# Changes to a minibinder against a CinA family protein

The target is a CinA family protein from a Nitrospirota bacterium.

Target sequence: MINPGFKWIMVLEQEIAKLLKKKNLSLAVAESCTGGLLSHIITNVVGSSAYFDSSVVCYSKKSKIKLLGVPEQVIDTFGTVSAECAITMAKAVKRLRGTKIGLAVTGIAGPDLIENKPVGMVYIALSYGRKNYVERYRFKGKREEIKKQVAVAALKLLLNTLGSATI

Starting binder sequence: HLSSEVIRAEARMRDKATGEVTSETLEVEVLPATDPEEDRIRKRHARELVKLLALFKVMGDVDPEEGAEYSVSAEEVPVQ

Structure prediction before any mutation:
């Protein structure tokens, strides 16, 4: 028995649900490159409606601006695949839905480059109160593999933040 | 140019009945921070993440297996 933590790892969304309920926190999600996969995983938890409000899939630049309210200047200055865009998406979905937490992902699943940035480059952002968190990764793999890795990374950031006494 | 760091994880699954080992290796690039405390946190998060991803990959479709053992490790890889 060399992996006692796998039960915890294999049910990331279950542990997140437990913490969100315990802390009475609500969640809204903004997705781009994951196309709904992140929210699909979250809603696989029975009773997720207790804390999960909604997800917005804002795939195009225009939808980020029109649907989510990301200022066009943020995208023009930094790009859609950027820390600034990811943080703005997380803050925007939180504000639009009135939740305590906003979680956002933006990145490049491939096979084509976007904004002269490499395939697999992703930003994951979380907004809670006045605090914003962002992580940048570059994942390897085919399109579907990258989307799965991004979804797991977003859940891990959320779990890490919920588990911290400094939230 | 962007002082990216690479963290590599290897996950192994050993079939106890046959002794055969299957392994998967994954790497992730992570952007370091100039603040030492923030950089430490980012590296810890990246290490935990890539270990998890490697484990998911070696396990495949999460089919339980009687008599299988898993191990995972991660290391920082020097940037070239």
């Amino acid at each position: 028995m060399i992996n006692p933590g796998f039960k915890w790892i294999m049910v990331l969304e279950q542990e997140i649900a437990k913490l969100l309920k315990k802390k009475n926190l609500s969640l809204a999600v903004a997705e781009s490159c994951t196309g709904g996969l992140l929210s699909h995983i979250i809603t696989n938890v029975v009773g997720s409606s207790a804390y999960f409000d909604s997800s917005v899939v804002c795939y195009s630049k225009k939808s980020k601006i029109k649907l989510l309210g990301v200022p066009e200047q943020v995208i023009d200055t930094f790009g859609t695949v950027s820390a600034e865009c990811a943080i703005t998406m997380a803050k925007a979905v939180k504000r639009l839905r009135g939740t305590k937490i906003g979680l956002a992902v933006t990145g490049i699943a491939g096979p084509d480059l976007i904004e002269n940035k490499p395939v697999g480059m992703v930003y994951i952002a979380l907004s809670y109160g006045r605090k914003n968190y962002v992580e940048r990764y570059r994942f390897k793999g085919k399109r579907e593999e990258i989307k799965k890795q991004v979804a797991v990374a977003a859940l891990k950031l959320l779990l890490n933040t919920l588990g911290s006494a400094t939230i | 140019h962007l002082s990216s760091e690479v963290i590599r994880a290897e996950a192994r699954m050993r079939d106890k009945a046959t002794g055969e080992v299957t392994s998967e290796t994954l790497e992730v690039e992570v952007l370091p921070a100039t603040d030492p405390e923030e950089d430490r946190i980012r590296k810890r998060h990246a290490r935990e993440l890539v270990k998890l991803l490697a484990l998911f990959k070696v396990m495949g479709d999460v089919d339980p297996e009687e008599g299988a053992e898993y191990s995972v490790s991660a290391e920082e890889v020097p940037v070239q």

Nothing here has been tested in an assay: the structures and all effects on binding are computed predictions.

## Trial 1: positions 42 and 45

Changing the binder's Arg42 to Asn and His45 to Arg, both in its helix, is predicted to be advantageous over the starting design. Arg42 has no stable partner, whereas Asn42 hydrogen bonds to the backbone of target Val134. Arg45 stays against target Asn160 and trades the histidine's hydrogen bond to Glu135 for one to Ser164.

Target Arg136 gains a backbone hydrogen bond with binder Leu31 and a salt bridge with binder Glu38. Meanwhile, binder Glu29 loses its salt bridge to target Arg138, and binder Leu49 exchanges target Phe139 for Lys156. The short amide may let the binder settle against the target's strand, though neither change is tested alone. Both are kept, and this design becomes the incumbent.

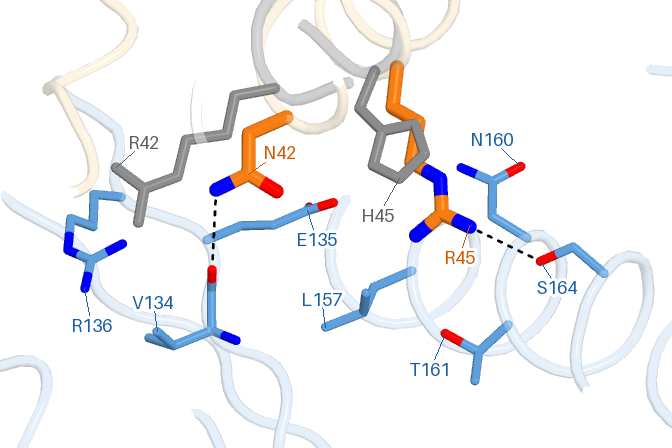
Arg42 to Asn and His45 to Arg near target Val134, Glu135, Asn160 and Ser164, with old side chains gray, new ones orange and target residues blue. The close-ups each come from a single predicted structure, whose polar contacts are dashed; only those that persist from model to model count as bonds in the text.

## Trial 2: positions 31 and 42

Leu31 to Asp in a binder loop, with Asn42 to Gln in the helix, is predicted to be severely damaging. The variant cannot be placed reliably on the target. In the incumbent, Leu31 lies against target Met121, Arg136 and Tyr137, where a short, charged aspartate would probably fit poorly. Glutamine keeps the amide at 42, but its extra length could spoil the hydrogen bond to target Val134.

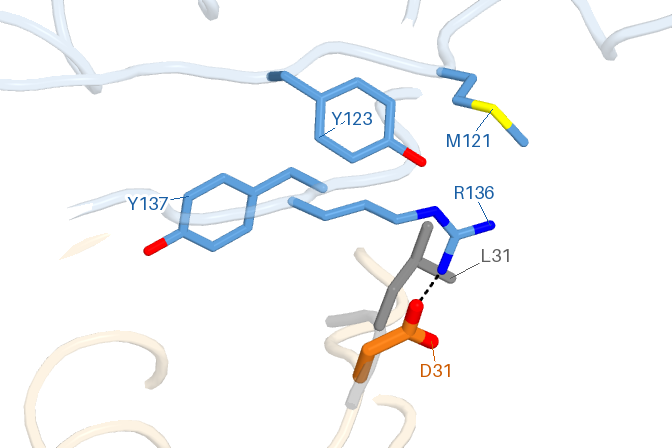
Leu31 to Asp beside target Met121, Tyr123, Arg136 and Tyr137.

## Trial 3: positions 53 and 71

Together, Leu53 to Lys in the binder's helix and Ser71 to Tyr in its third strand are predicted to be highly damaging. No convincing bound arrangement emerges. Leu53 normally rests on target Phe139, Gln149 and Val152, while Ser71 has no lasting contact. A charge on that largely nonpolar patch is therefore the likelier cause.

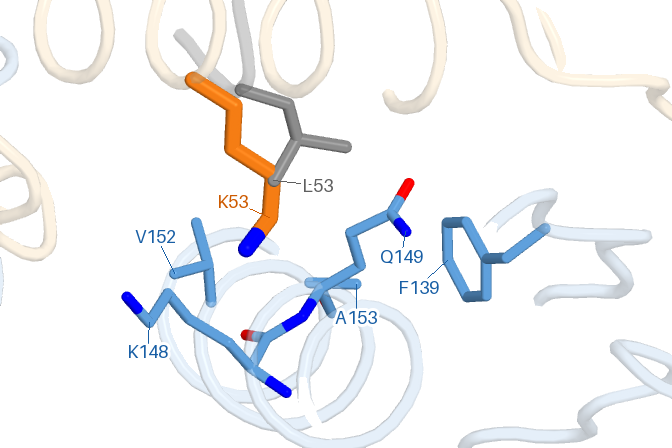
Leu53 to Lys, overlaid on the incumbent's pose, near target Phe139, Gln149 and Val152.

## Trial 4: positions 29 and 56

The binder's Glu29 to Asp and Phe56 to Ile are predicted to be very damaging as a pair, leaving its position on the target uncertain. Glu29, in the second strand, pairs its backbone with that of target Arg138, and Phe56, in the helix, touches target Ile9 and Val152. Although both changes keep their chemical class, aspartate is a poor strand former and isoleucine branches close to the backbone. Either could disturb the fit.

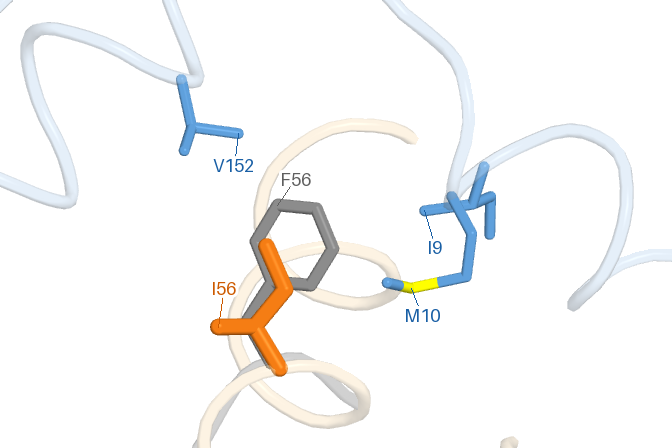
Phe56 to Ile, superimposed on the incumbent's pose, with target Ile9, Met10 and Val152.

## Trial 5: positions 28 and 49

Val28 to Trp in the binder's second strand and Leu49 to Asp in its helix are jointly predicted to be severely damaging. There is no dependable model of the complex. In the incumbent both residues meet target Tyr137, with Val28 also reaching Phe139, and Leu49 reaching Val152, Ala153 and Lys156. Tryptophan may be too large for this space, and burying aspartate would mean stripping water from a charge.

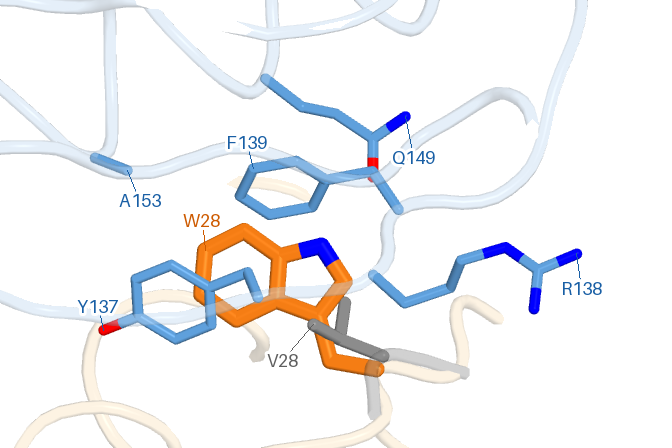
Val28 to Trp, laid over the incumbent's pose, near target Tyr137, Phe139 and Ala153.

## Trial 6: positions 46 and 64

This trial combines Ala46 to Asn in the binder's helix with Pro64 to Tyr in a loop, and is predicted to be strongly damaging. Ala46 only grazes target Tyr137, while Asn46 presses against it and hydrogen bonds to it. Tyr64 keeps the contact with target Phe6 and adds Lys7, and binder Glu29 regains its salt bridge to target Arg138.

However, the links from binder Glu38 to target Arg136 and from binder Asn42 to target Val134 disappear. The larger residue at 46 may push the helix off these anchors, at a cost the new contacts do not repay.

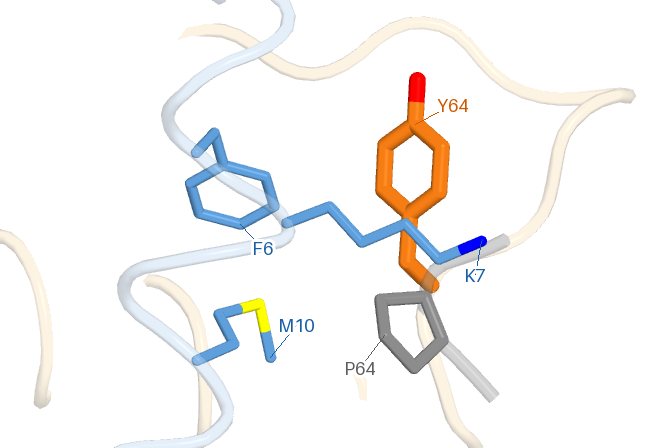
Pro64 to Tyr next to target Phe6, Lys7 and Met10.

## Trial 7: positions 55 and 59

In the binder's helix, Leu55 to Arg and Met59 to Lys are predicted to be tolerated, with no real gain. Position 55 has no persistent target contact in either form. Met59 leans on target Phe6, whereas Lys59 merely brushes Trp8, which suggests that the methionine's contact is dispensable. The incumbent stays.

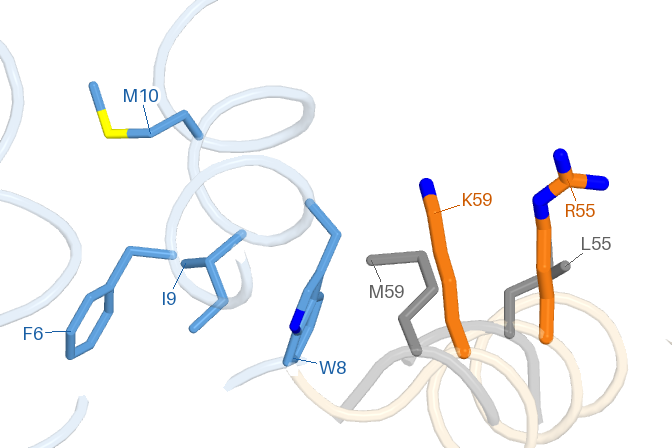
Met59 to Lys and Leu55 to Arg with target Phe6, Trp8, Ile9 and Met10.

## Trial 8: positions 52 and 61

Changing Leu52 to Val in the binder's helix and Asp61 to Leu in a loop is predicted to be about neutral. Leu52 sits against target Leu12 and Val152, which the shorter valine hardly reaches. Leu61 gives up a faint contact with target Lys148, and binder Phe56 loses target Ile9. This part of the interface seems to accept looser packing. Neither change is kept.

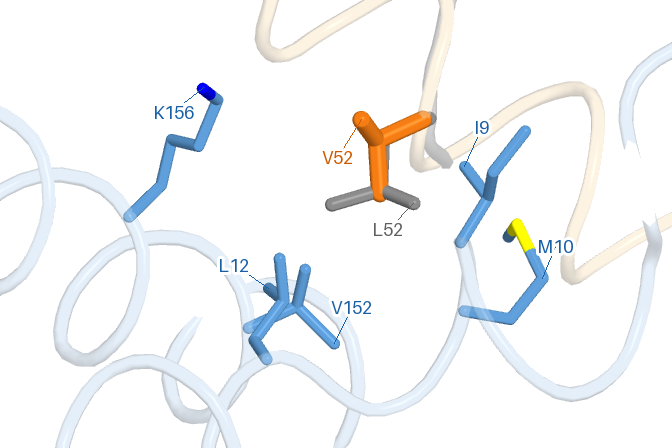
Leu52 to Val near target Leu12, Val152 and Lys156.

## Trial 9: positions 30 and 33

Val30 to Leu in the binder's second strand, paired with Ala33 to Asn in the following loop, is predicted to be highly damaging. Leu30 still meets target Tyr137, while Asn33 loses alanine's light touch on Arg136. Binder Leu49 regains target Phe139, but the binder loses the Leu31 backbone bond and Glu38 salt bridge to target Arg136, along with the Asn42 bond to target Val134. Extra bulk against Tyr137 may wedge the binder away from this strand.

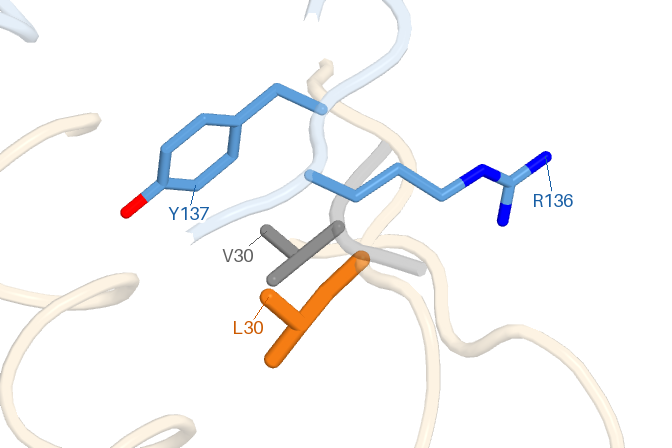
Val30 to Leu beside target Arg136 and Tyr137.

## Trial 10: positions 63 and 64

The neighbouring binder loop changes Asp63 to Gly and Pro64 to Phe are predicted to be advantageous. Position 63 has no stable target contact before or after, and Phe64 lies on target Phe6 as proline does, so the contacts do not explain the gain. A more flexible loop is one possibility. Both changes pass into the new incumbent, alongside Asn42 and Arg45.

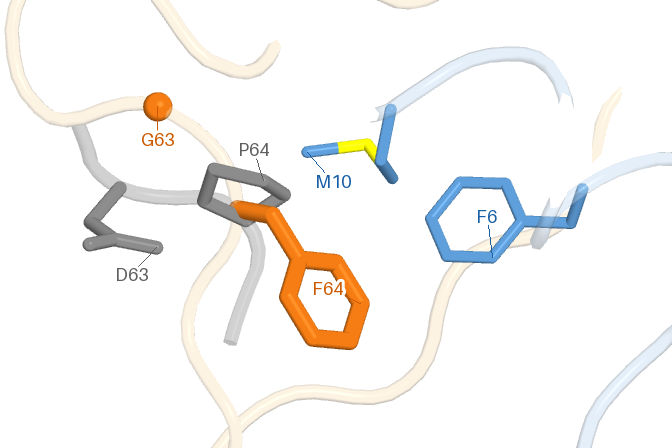
Pro64 to Phe and Asp63 to Gly with target Phe6 and Met10.

## Trial 11: positions 61 and 64

In the same loop, Asp61 to Gly and Phe64 to Pro are predicted to be tolerated, roughly matching the incumbent. Neither residue at 61 holds on to the target, and Pro64 meets target Trp8 instead of Phe6. An aromatic ring at 64 thus appears unnecessary, at least with glycines nearby. The incumbent is unchanged.

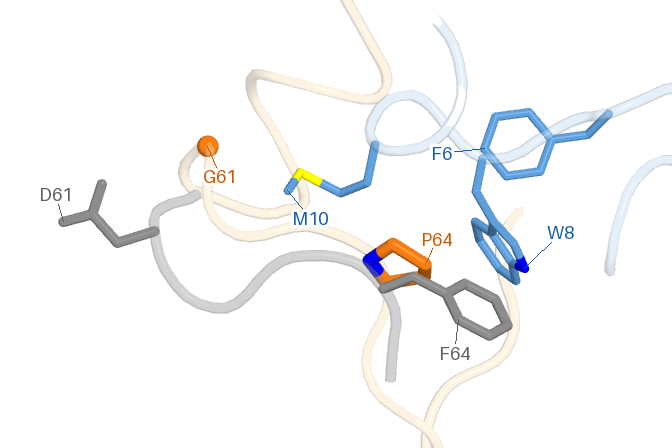
Phe64 to Pro and Asp61 to Gly near target Phe6, Trp8 and Met10.

## Trial 12: positions 53 and 55

Leu53 to Thr with Leu55 to Val, both in the binder's helix, is predicted to be severely damaging. No trustworthy placement on the target results. Leu53 covers target Gln149 and Val152 in the incumbent, while Leu55 has no regular partner. The smaller, more polar threonine probably cannot supply that packing, and both new side chains are beta-branched, which may weaken the helix.

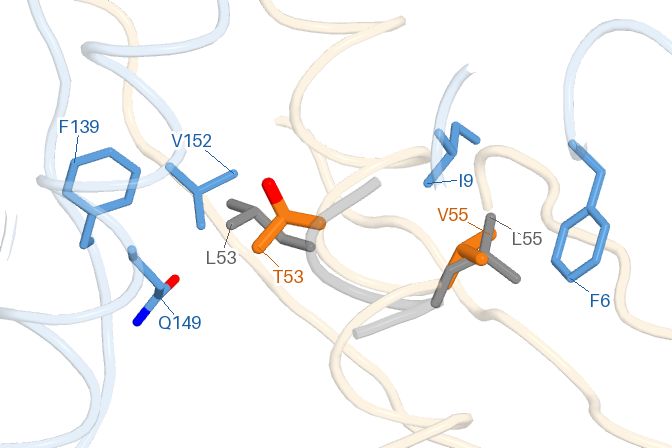
Leu53 to Thr and Leu55 to Val, overlaid on the incumbent's pose, with target Phe139, Gln149 and Val152.

## Trial 13: positions 59 and 67

The binder's Met59 to Leu, in the helix, and Gly67 to Ile, in a loop, are predicted to be essentially neutral. Neither position engages the target consistently in the incumbent or the variant, which fits the lack of effect. The changes are not carried forward.

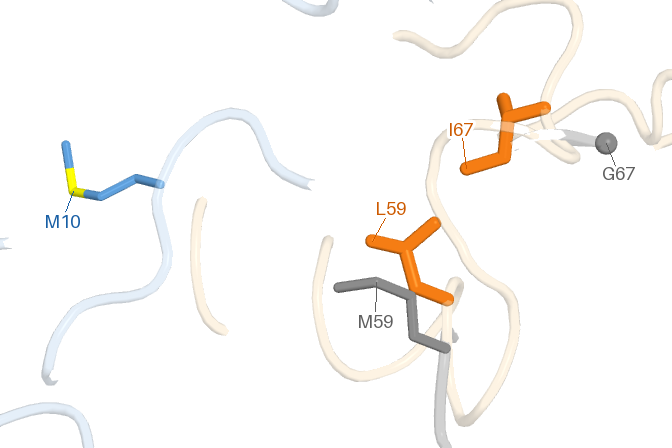
Met59 to Leu and Gly67 to Ile with target Met10.

## Trial 14: positions 56 and 64

Changing the binder's Phe56 to Leu and Phe64 to Pro is predicted to be tolerated, without displacing the incumbent. Leu56 keeps the helix's contact with target Val152 and adds Ile9, while loop residue 64 moves from target Phe6 to Met10. Position 56 apparently needs no aromatic ring. The damage in trial 4 may therefore reflect isoleucine's shape or the accompanying Asp29.

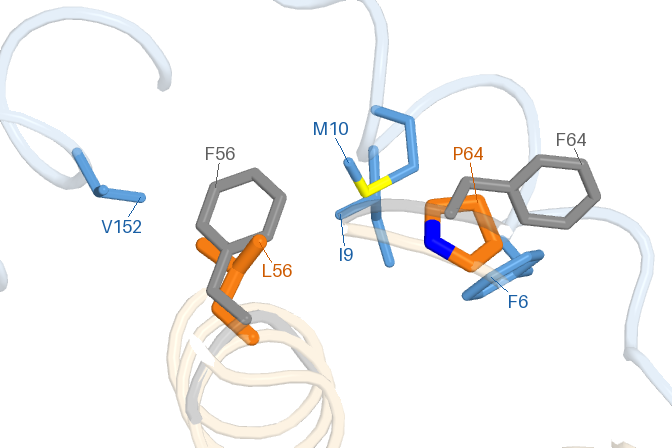
Phe56 to Leu and Phe64 to Pro near target Phe6, Ile9, Met10 and Val152.

## Trial 15: positions 30 and 38

Combining Val30 to Leu in the binder's second strand with Glu38 to Tyr in its helix is predicted to be strongly damaging. Leu30 remains on target Tyr137. Tyr38 lies against target Tyr133 but cannot form the salt bridge to Arg136, and binder Asn42 loses its bond to target Val134. Trial 9 shares both Leu30 and these losses, which casts suspicion on the leucine without isolating it.

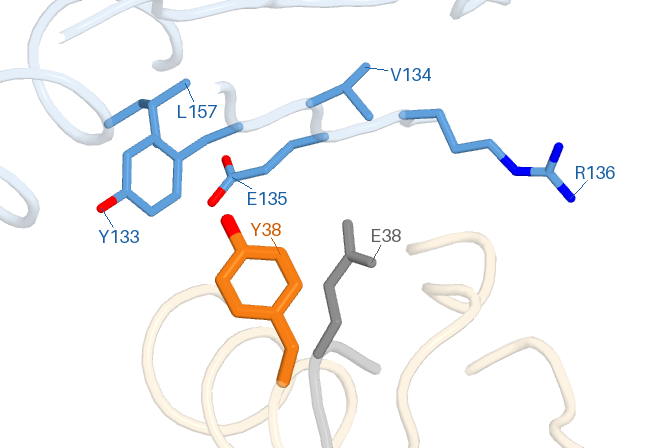
Glu38 to Tyr beside target Tyr133, Val134 and Arg136.

## The resulting design

The best design overall is the incumbent from trial 10, carrying Arg42 to Asn, His45 to Arg, Asp63 to Gly and Pro64 to Phe. Together these are predicted to be highly advantageous over the start, and the interface is modelled with confidence.

Final binder sequence: HLSSEVIRAEARMRDKATGEVTSETLEVEVLPATDPEEDRINKRRARELVKLLALFKVMGDVGFEEGAEYSVSAEEVPVQ

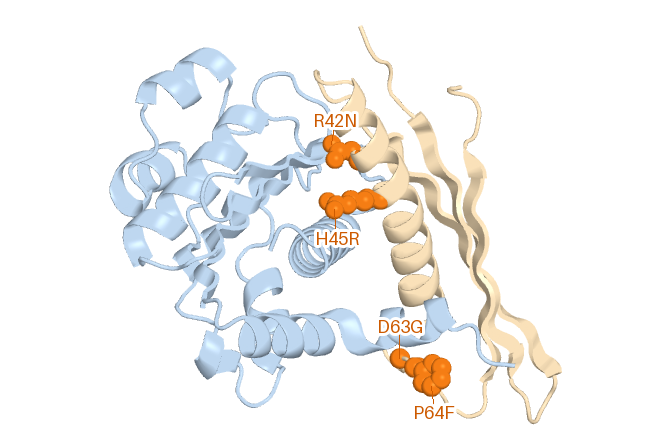
The whole final complex, with the target pale blue, the binder pale orange and side chains that differ from the start as orange spheres.

## What this target wants from a binder

The predictions favor a binder that runs closely along the target's strand from Val134 to Phe139. Binder residues 29 and 31 pair their backbones with target Arg138 and Arg136. An acidic side chain at 38 meets target Arg136, and a short amide at 42 reaches the backbone of target Val134. These last two links are missing from every damaging variant that can still be placed. Binder Glu27 also pairs with target Lys140, and binder Arg45 rests on target Asn160.

They also favor closely sized nonpolar side chains on the binder: valines at 28 and 30 and leucines at 31 and 49 around target Tyr137, a small alanine at 46, and leucine at 53 against target Gln149 and Val152. Binder positions 52, 56, 59 and 61 are more forgiving. Gly63 with Phe64 is favored in the loop, although the ring appears replaceable.

Because the changes come in pairs, the role of any single one remains an inference. With that limit, the predictions argue against charged or polar residues at binder positions 31, 49 and 53, added bulk around target Tyr137, and new contacts made at the expense of the bonds along the target's strand.